# Side-chain recognition between a nanobody and a Catenibacterium helix-turn-helix protein

The target is a helix-turn-helix domain-containing protein from Catenibacterium.

Target sequence: MLTIKQIRVGADLTLKSASELCGCSIPTFQKWEEEPRKMELGAFSNLVDYYNKKNPTRQILYTDVEF

Starting nanobody, numbered sequentially along the chain: QVQLQESGGGLVQAGGSLRLSCAASGSIFSSRNYGWYRQAPGKQRELLASISRVGNTYYADSVKDRFTISRDNAKNTVYLQINSLKPEDTAVYYCNSARPGLRDEGDDYWGQGTQVTVSS

A model of the two together, with the target as the first chain:
Amino acid sequence: MLTIKQIRVGADLTLKSASELCGCSIPTFQKWEEEPRKMELGAFSNLVDYYNKKNPTRQILYTDVEF
Amino acid sequence: QVQLQESGGGLVQAGGSLRLSCAASGSIFSSRNYGWYRQAPGKQRELLASISRVGNTYYADSVKDRFTISRDNAKNTVYLQINSLKPEDTAVYYCNSARPGLRDEGDDYWGQGTQVTVSS
Repeated sequence: MLTIKQIRVGADLTLKSASELCGCSIPTFQKWEEEPRKMELGAFSNLVDYYNKKNPTRQILYTDVEF
Repeated sequence: QVQLQESGGGLVQAGGSLRLSCAASGSIFSSRNYGWYRQAPGKQRELLASISRVGNTYYADSVKDRFTISRDNAKNTVYLQINSLKPEDTAVYYCNSARPGLRDEGDDYWGQGTQVTVSS
């Protein structure tokens, strides 16, 4: 099972670039890493899609993520 | 544990086609992602195509109009159809099995490769 932070780091995103990708503030993204169940579904979708483009041989599903 | 066996390589004229197969042994076939790589003499191994557990595909730009990856979960087999072959496609072709999400290459499995040789 993967955490939100592992997905961000695995996609080579800083907190700043992840927050820009997901349309939120840096503190909001940090909160989502600590409390994944609070992450907006659209933001989560953007993060996973970006990860899979960066890691085409290791693509993940929503069900691989621990909330 | 997964063991991979490639087949279907050979000598082919430029413009020809081959279908490569990668037979996977083990009960975890459906839980893994698969990819095809190639390595020509004196060059680094390059990723050509990959396919996820749910059939999402990726292709390197150099091959995306000519190569097609597919998987048959009932036969535990991954295929690479390679069309319009050029002499520059000459290489050993390798199948790879990867765990989703992690970059730890210790969890990857590789076949021994199948030679593809394209004559002009």

All structures and outcomes described here are computed predictions, and none has been checked by experiment.

## L102S

With L102S introduced in CDR3, the predicted affinity of the binder rises. The leucine rests against target L2 while its backbone hydrogen-bonds to target R58. Serine keeps that bond but gives up the hydrophobic contact, and the backbone of binder R99 also lets go of target R58. Since contacts are only lost, they do not explain the improvement. The variant becomes the running best.

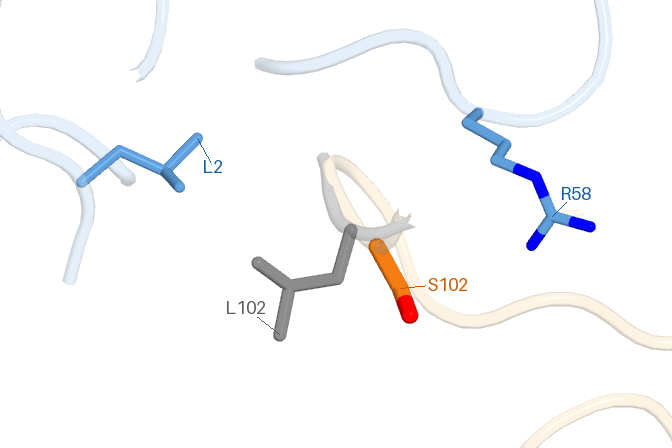
L102S beside target L2 and R58, with the old side chain in gray, the new one in orange and target residues in blue. Here and below, any dashes link polar atoms that lie close in one sampled model; the text follows the consensus of the predictions, so the two can differ.

## I28S, Y34F and Y58I

The variant carrying I28S, Y34F and Y58I is classed as affinity-enhancing in the prediction. Binder positions 28 and 34, in CDR1, make no lasting target contact before or after. In CDR2, tyrosine 58 lies against target P56 alone, whereas isoleucine fits against target N52, P56 and Q59.

Elsewhere, binder S52 and N56 engage target Q59, and binder P100 meets target I60. Binder G101 loses a hydrogen bond to target Y51, and binder R103 leaves target G10. The compact isoleucine may let CDR2 settle closer, although the gain cannot be assigned to one edit. All three are carried forward.

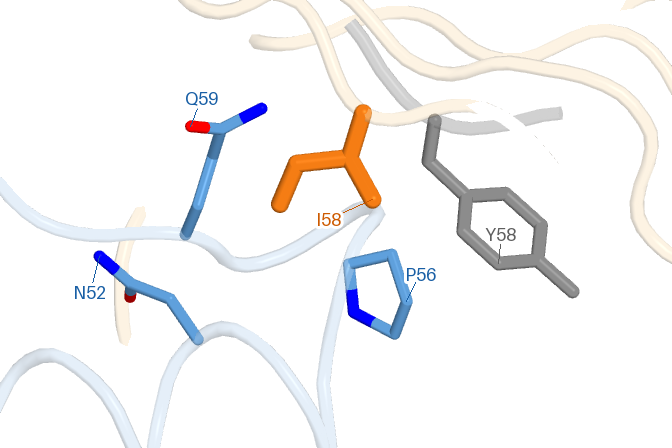
Y58I with target N52, P56 and Q59.

## R99W

With R99W, the binder is expected to hold the target less firmly. Arginine and tryptophan alike only graze target R58 from this CDR3 position, so the contacts leave the loss unexplained. The bulky ring may disturb the shape of the loop. R99 stays.

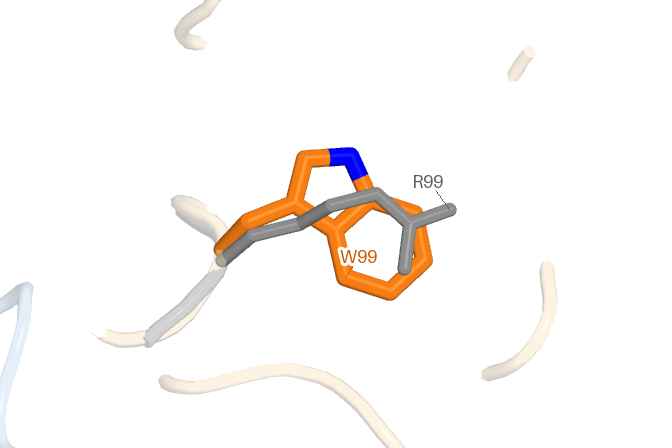
R99W, with no target residue near enough to be drawn.

## S28I, I58Y and S102L

For S28I, I58Y and S102L together, the computed verdict is a large loss. No reliable bound arrangement emerges, so the new contacts cannot be read. These reversions recreate the starting nanobody except for F34, which suggests that Y34F cannot sustain the earlier gains by itself. The running best is unchanged.

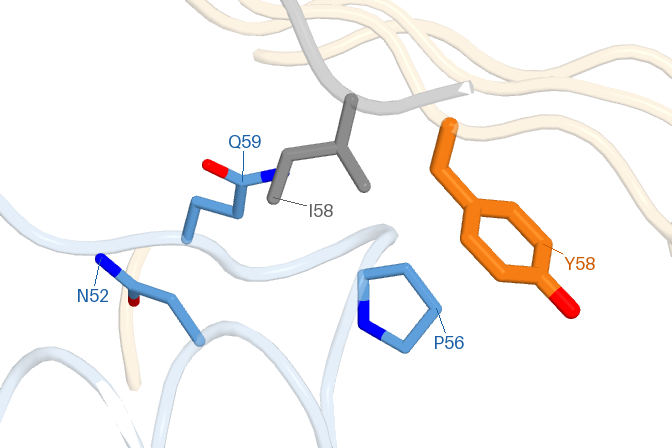
I58Y with target N52, P56 and Q59.

## N96A

The modelled grip of the N96A variant on the target tightens. At the base of CDR3, asparagine only brushes target T57, and alanine makes no steady contact. The interface changes nearby: binder Y37 exchanges its packing against target T57 for a hydrogen bond, and binder S50 stops leaning on that threonine. A smaller residue at 96 plausibly leaves room for the new bond to form. N96A joins the running best.

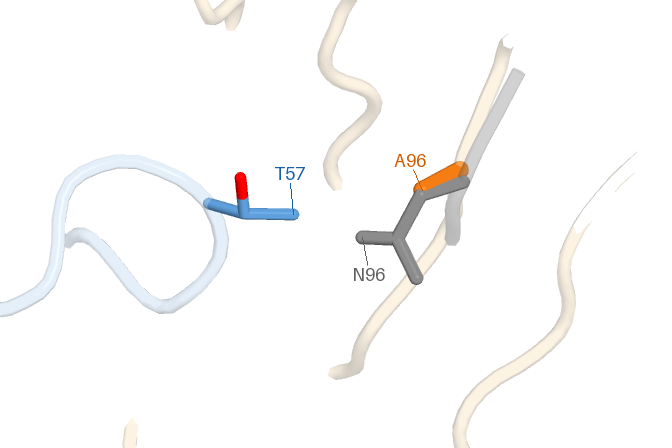
N96A with target T57.

## D104N

Variant D104N is predicted to behave much like the running best. Neither side chain at this CDR3 position stays in contact with the target, which fits a charge that contributes little. Binder N33 gains packing against target T57 without evident benefit, and the edit is not kept.

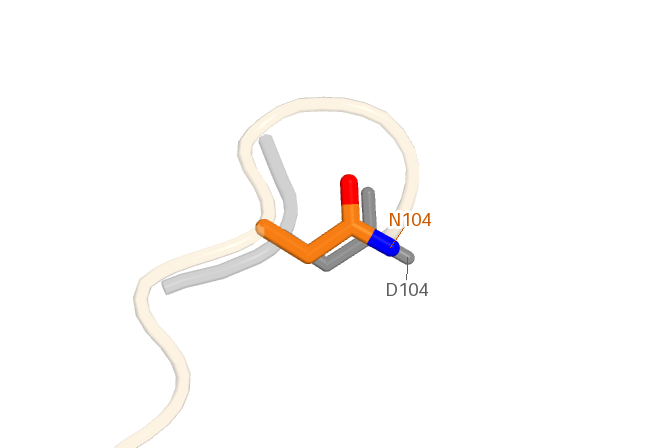
D104N, with no target residue close enough to appear.

## E105S

With E105S introduced, the computed affinity holds about steady. Both residues sit in CDR3 at the fringe of target R58. Glutamate could in principle pair with arginine, but no salt bridge is modelled here, so removing the charge appears to cost little. The running best retains E105.

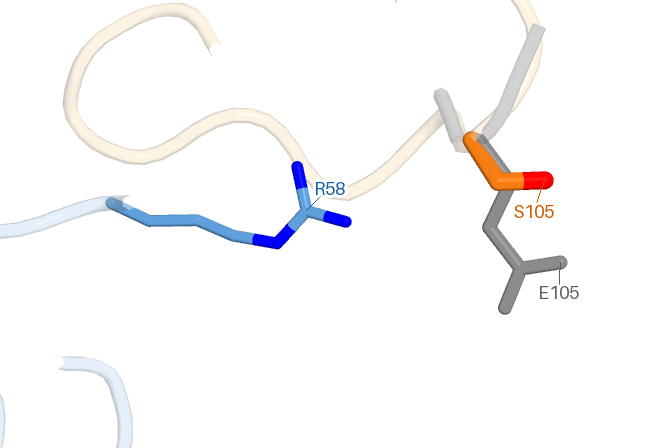
E105S with target R58.

## S52N, I58L and S102L

The combination of S52N, I58L and S102L is predicted to be strongly affinity-reducing. Binder position 52 still lies against target Q59. Leucine at 58 keeps target P56 and Q59 but misses target N52, and leucine at 102 meets target L2 and Q6 while losing the backbone bond to target R58.

The hydrogen bonds from binder Y37 to target T57 and from binder N56 to target Q59 also disappear. Binder Y37 and S50 resume packing against target T57, and binder G101 regains its bond to target Y51, but these apparently do not compensate. The variant does not separate the three edits, and none is kept.

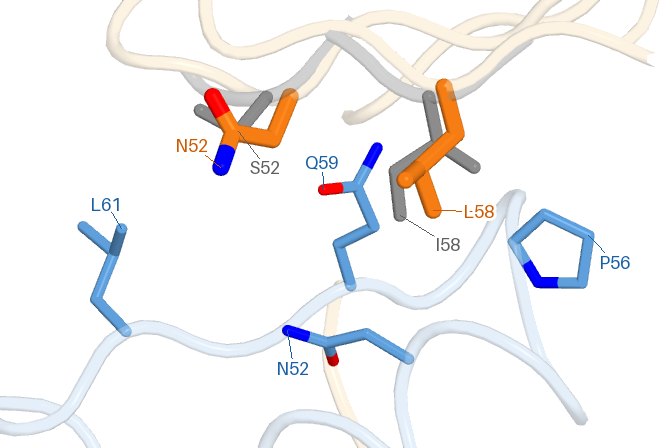
I58L and S52N with target N52, P56, Q59 and L61.

## R53Q

With R53Q, the binder has a weaker predicted hold on the target. This CDR2 arginine lies against target L61 and forms a salt bridge with target D64. Glutamine preserves the packing but is neutral, so the missing charge pair is the likely cause. R53 is retained.

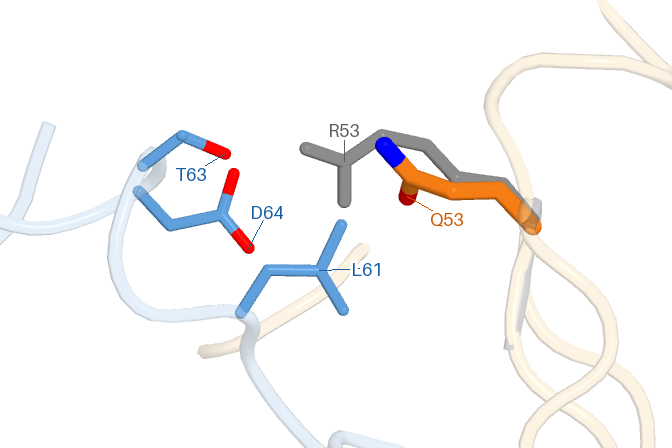
R53Q with target L61, T63 and D64.

## S52N, I58L and G101V

The predicted verdict on S52N, I58L and G101V is a heavy loss. The variant cannot be placed on the target with confidence. In the running best, binder G101 bonds backbone to backbone with target R58, an approach that a branched valine might hinder. However, the other two edits have already appeared in a much poorer variant, so valine cannot be singled out. All three are dropped.

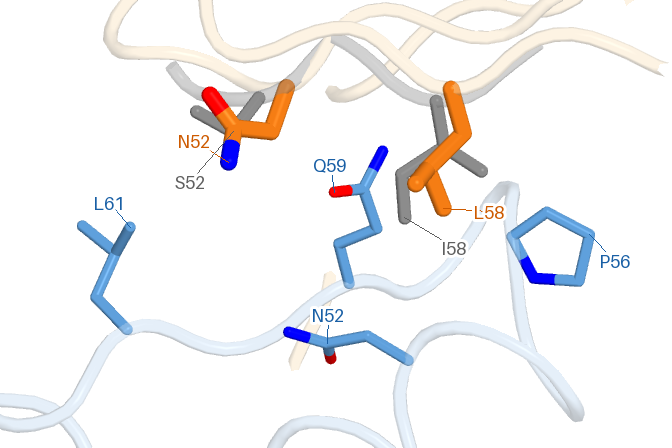
I58L and S52N alongside target N52, P56, Q59 and L61.

## G35R, I51Q and E105I

The modelled grip of the variant with G35R, I51Q and E105I loosens sharply. Its binding geometry is uncertain. The original residues, one in each CDR, only skim target T57, Q59 and R58, respectively. Arginine in place of glycine could cause crowding, and glutamine in place of isoleucine could unsettle the nanobody's own packing, but neither effect is isolated. The running best stands.

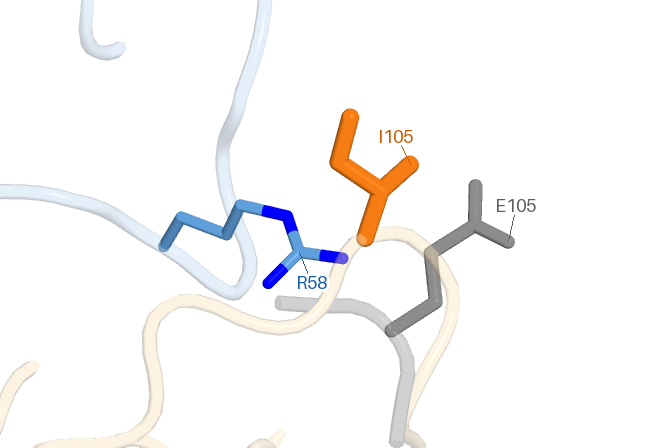
E105I near target R58, with the variant laid onto the earlier design's pose.

## V54F, S102D and E105Q

The variant with V54F, S102D and E105Q is predicted to be a severely compromised binder. No dependable complex is obtained. Before the edits, binder V54 rests on target L61, while binder S102 bonds to target R58 through its backbone and binder E105 hardly reaches it. Position 105 has tolerated serine, which casts more suspicion on the bulk at 54 or the charge at 102 without settling the matter. The edits are discarded.

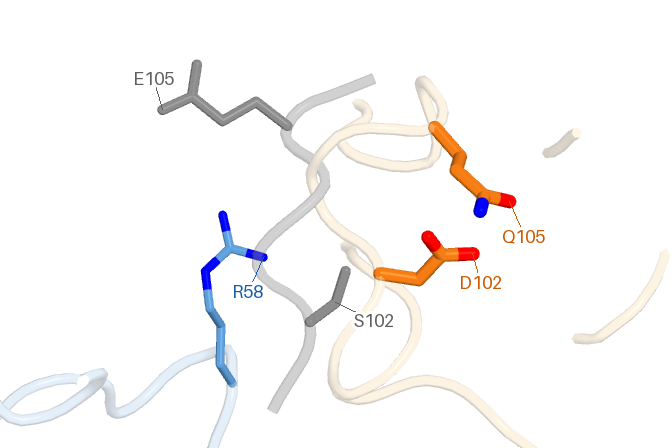
E105Q and S102D near target R58, with the variant superimposed on the earlier design's pose.

## I58L

With I58L introduced alone, the predicted affinity falls steeply. Leucine still contacts target P56 and Q59 but no longer reaches target N52. The two side chains are isomers of similar hydrophobicity, so the difference probably lies in shape: isoleucine branches nearer the backbone. Tyrosine at this position also missed target N52. This edit could account for much of the loss in both earlier variants that contain it. I58 stays.

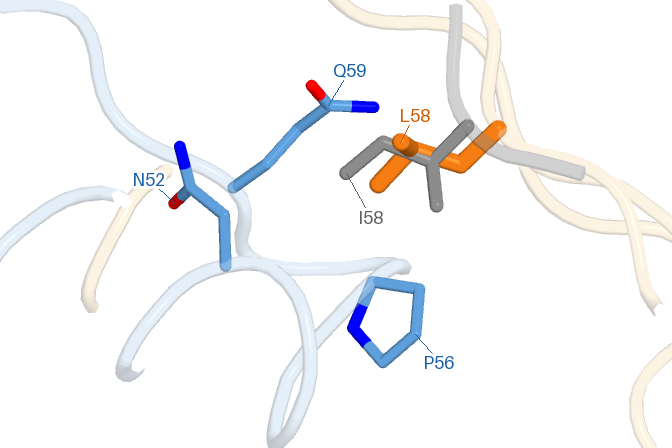
I58L with target N52, P56 and Q59.

## I51R, G101S and S102K

Together, I51R, G101S and S102K are classed as strongly affinity-reducing in the prediction. The variant finds no well-defined position on the target. Two edits alter the CDR3 residues whose backbones bond to target R58, and lysine could bring a repelling charge near that arginine. The third puts a charge at a hydrophobic CDR2 position. Their shares in the loss are unknown, and none is carried forward.

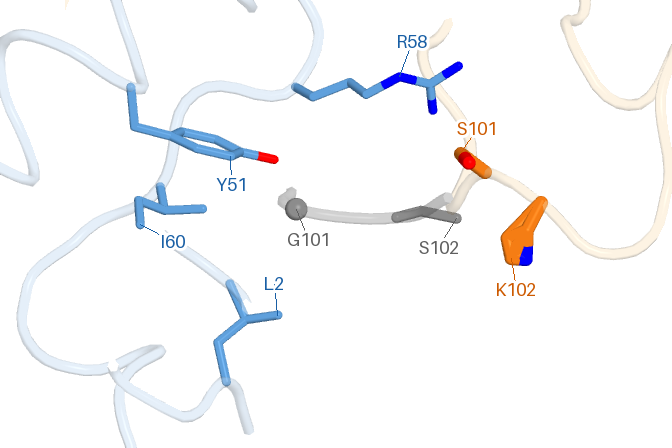
G101S and S102K near target L2, Y51, R58 and I60, with the variant laid onto the earlier design's pose.

## I51R

For I51R alone, the computed verdict is a large loss. Both isoleucine and arginine make only glancing contact with target Q59, so the interface offers no explanation. This isoleucine commonly faces into the nanobody fold, and a polar replacement may disturb the support beneath CDR2. That reading also fits the combined variants containing I51Q or I51R. I51 is retained.

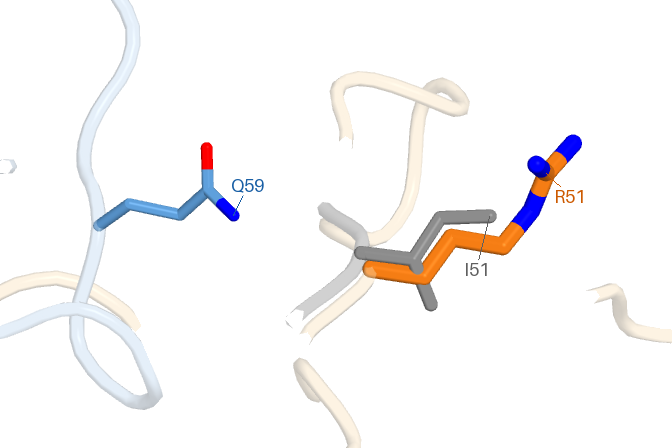
I51R with target Q59.

## G35T

The predicted grip of the G35T variant loosens greatly. No trustworthy bound structure remains. Binder G35 lies just within reach of target T57, and the absence of a side chain may be what leaves room for the target loop. Such crowding would also fit the variant containing G35R. Glycine stays.

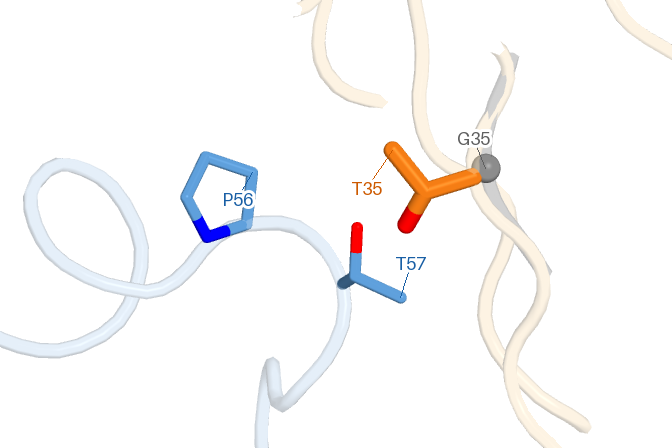
G35T near target P56 and T57, with the variant superimposed on the earlier design's pose.

## R53Q, R99K and D108V

The variant with R53Q, R99K and D108V is expected to be a far poorer binder. Its placement on the target is unresolved. The edits remove the binder's half of two salt bridges, from R53 to target D64 and from D108 to target R58, while R99K conserves a charge at a marginal contact. The loss exceeds that of R53Q alone, plausibly because of the second bridge, although R99K may contribute. The running best is unchanged.

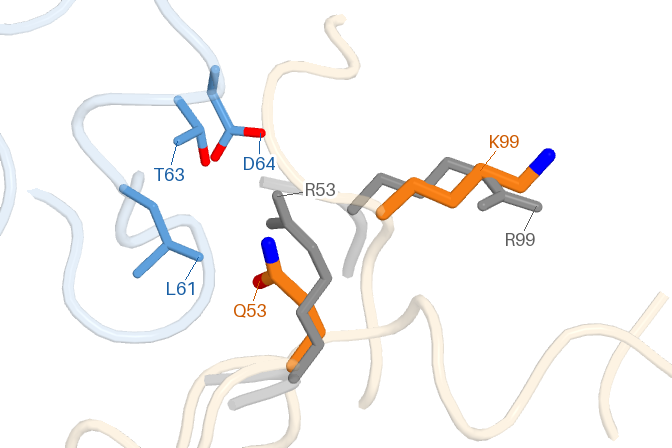
R53Q and R99K with target L61, T63 and D64, the variant laid onto the earlier design's pose.

## S52G

With S52G introduced in CDR2, the predicted affinity rises. Serine sits against target Q59, whereas glycine scarcely meets it. Binder N56 now adds a hydrogen bond to that glutamine, and binder N33 gains packing against target T57. Binder R53 leaves target L61 but keeps its salt bridge. Removing the side chain may give neighbouring residues the space or flexibility to engage the target loop better. The edit is kept.

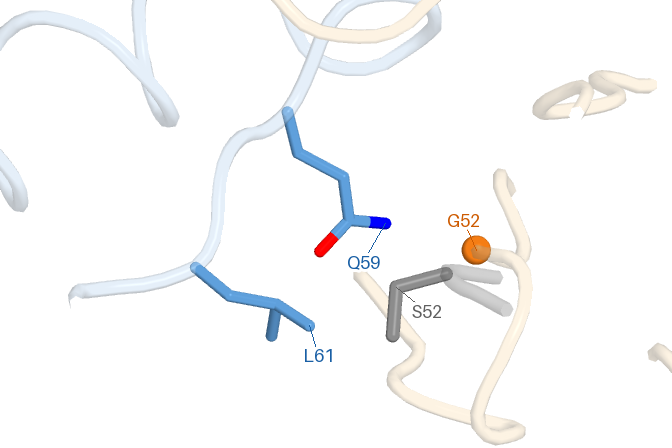
S52G with target Q59 and L61.

## The resulting design

The best design overall combines I28S, Y34F, S52G, Y58I, N96A and L102S. It is predicted to bind far better than the starting nanobody, and its interface is modelled with confidence.

Final sequence: QVQLQESGGGLVQAGGSLRLSCAASGSSFSSRNFGWYRQAPGKQRELLASIGRVGNTIYADSVKDRFTISRDNAKNTVYLQINSLKPEDTAVYYCASARPGSRDEGDDYWGQGTQVTVSS

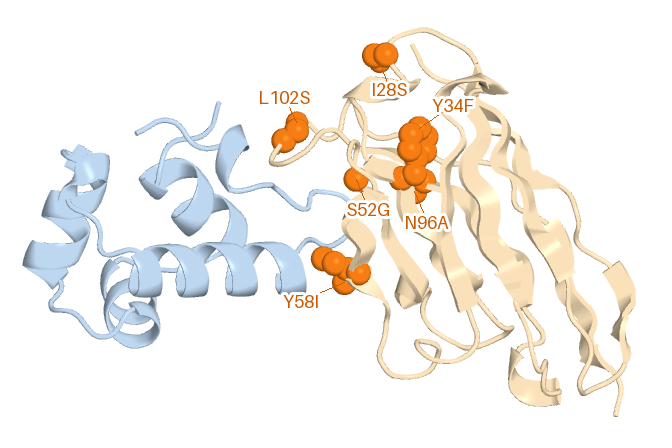
The whole final complex, with the target in pale blue, the binder in pale orange and the side chains that differ from the start as orange spheres.

## What this target wants from a binder

The predictions favor a binder that closely surrounds the target loop from P56 to L61. Binder N33 and S50 hydrogen-bond to the loop's backbone, binder Y37 bonds to target T57, and binder S50 and N56 bond to target Q59. Nonpolar side chains complete the fit: binder L47 against target P56, binder A98 against target T57 and R58, and binder V54 against target L61. At binder position 58 the preference is specifically for isoleucine, which spans target N52, P56 and Q59.

Charge is favored where it has a partner, with a positive side chain at binder position 53 for target D64 and a negative one at 108 for target R58. Only the first is tested by a single edit. Target R58 is also held by the backbones of binder G101 and S102, while the charges at binder positions 104 and 105 each appear dispensable.

Small residues are favored around these contacts: glycine at binder positions 35 and 52, alanine at 96 and serine at 102. The predictions argue against added bulk at 35, a polar or charged replacement for I51, loss of the charge at 53, tryptophan at 99 and even the seemingly conservative leucine at 58.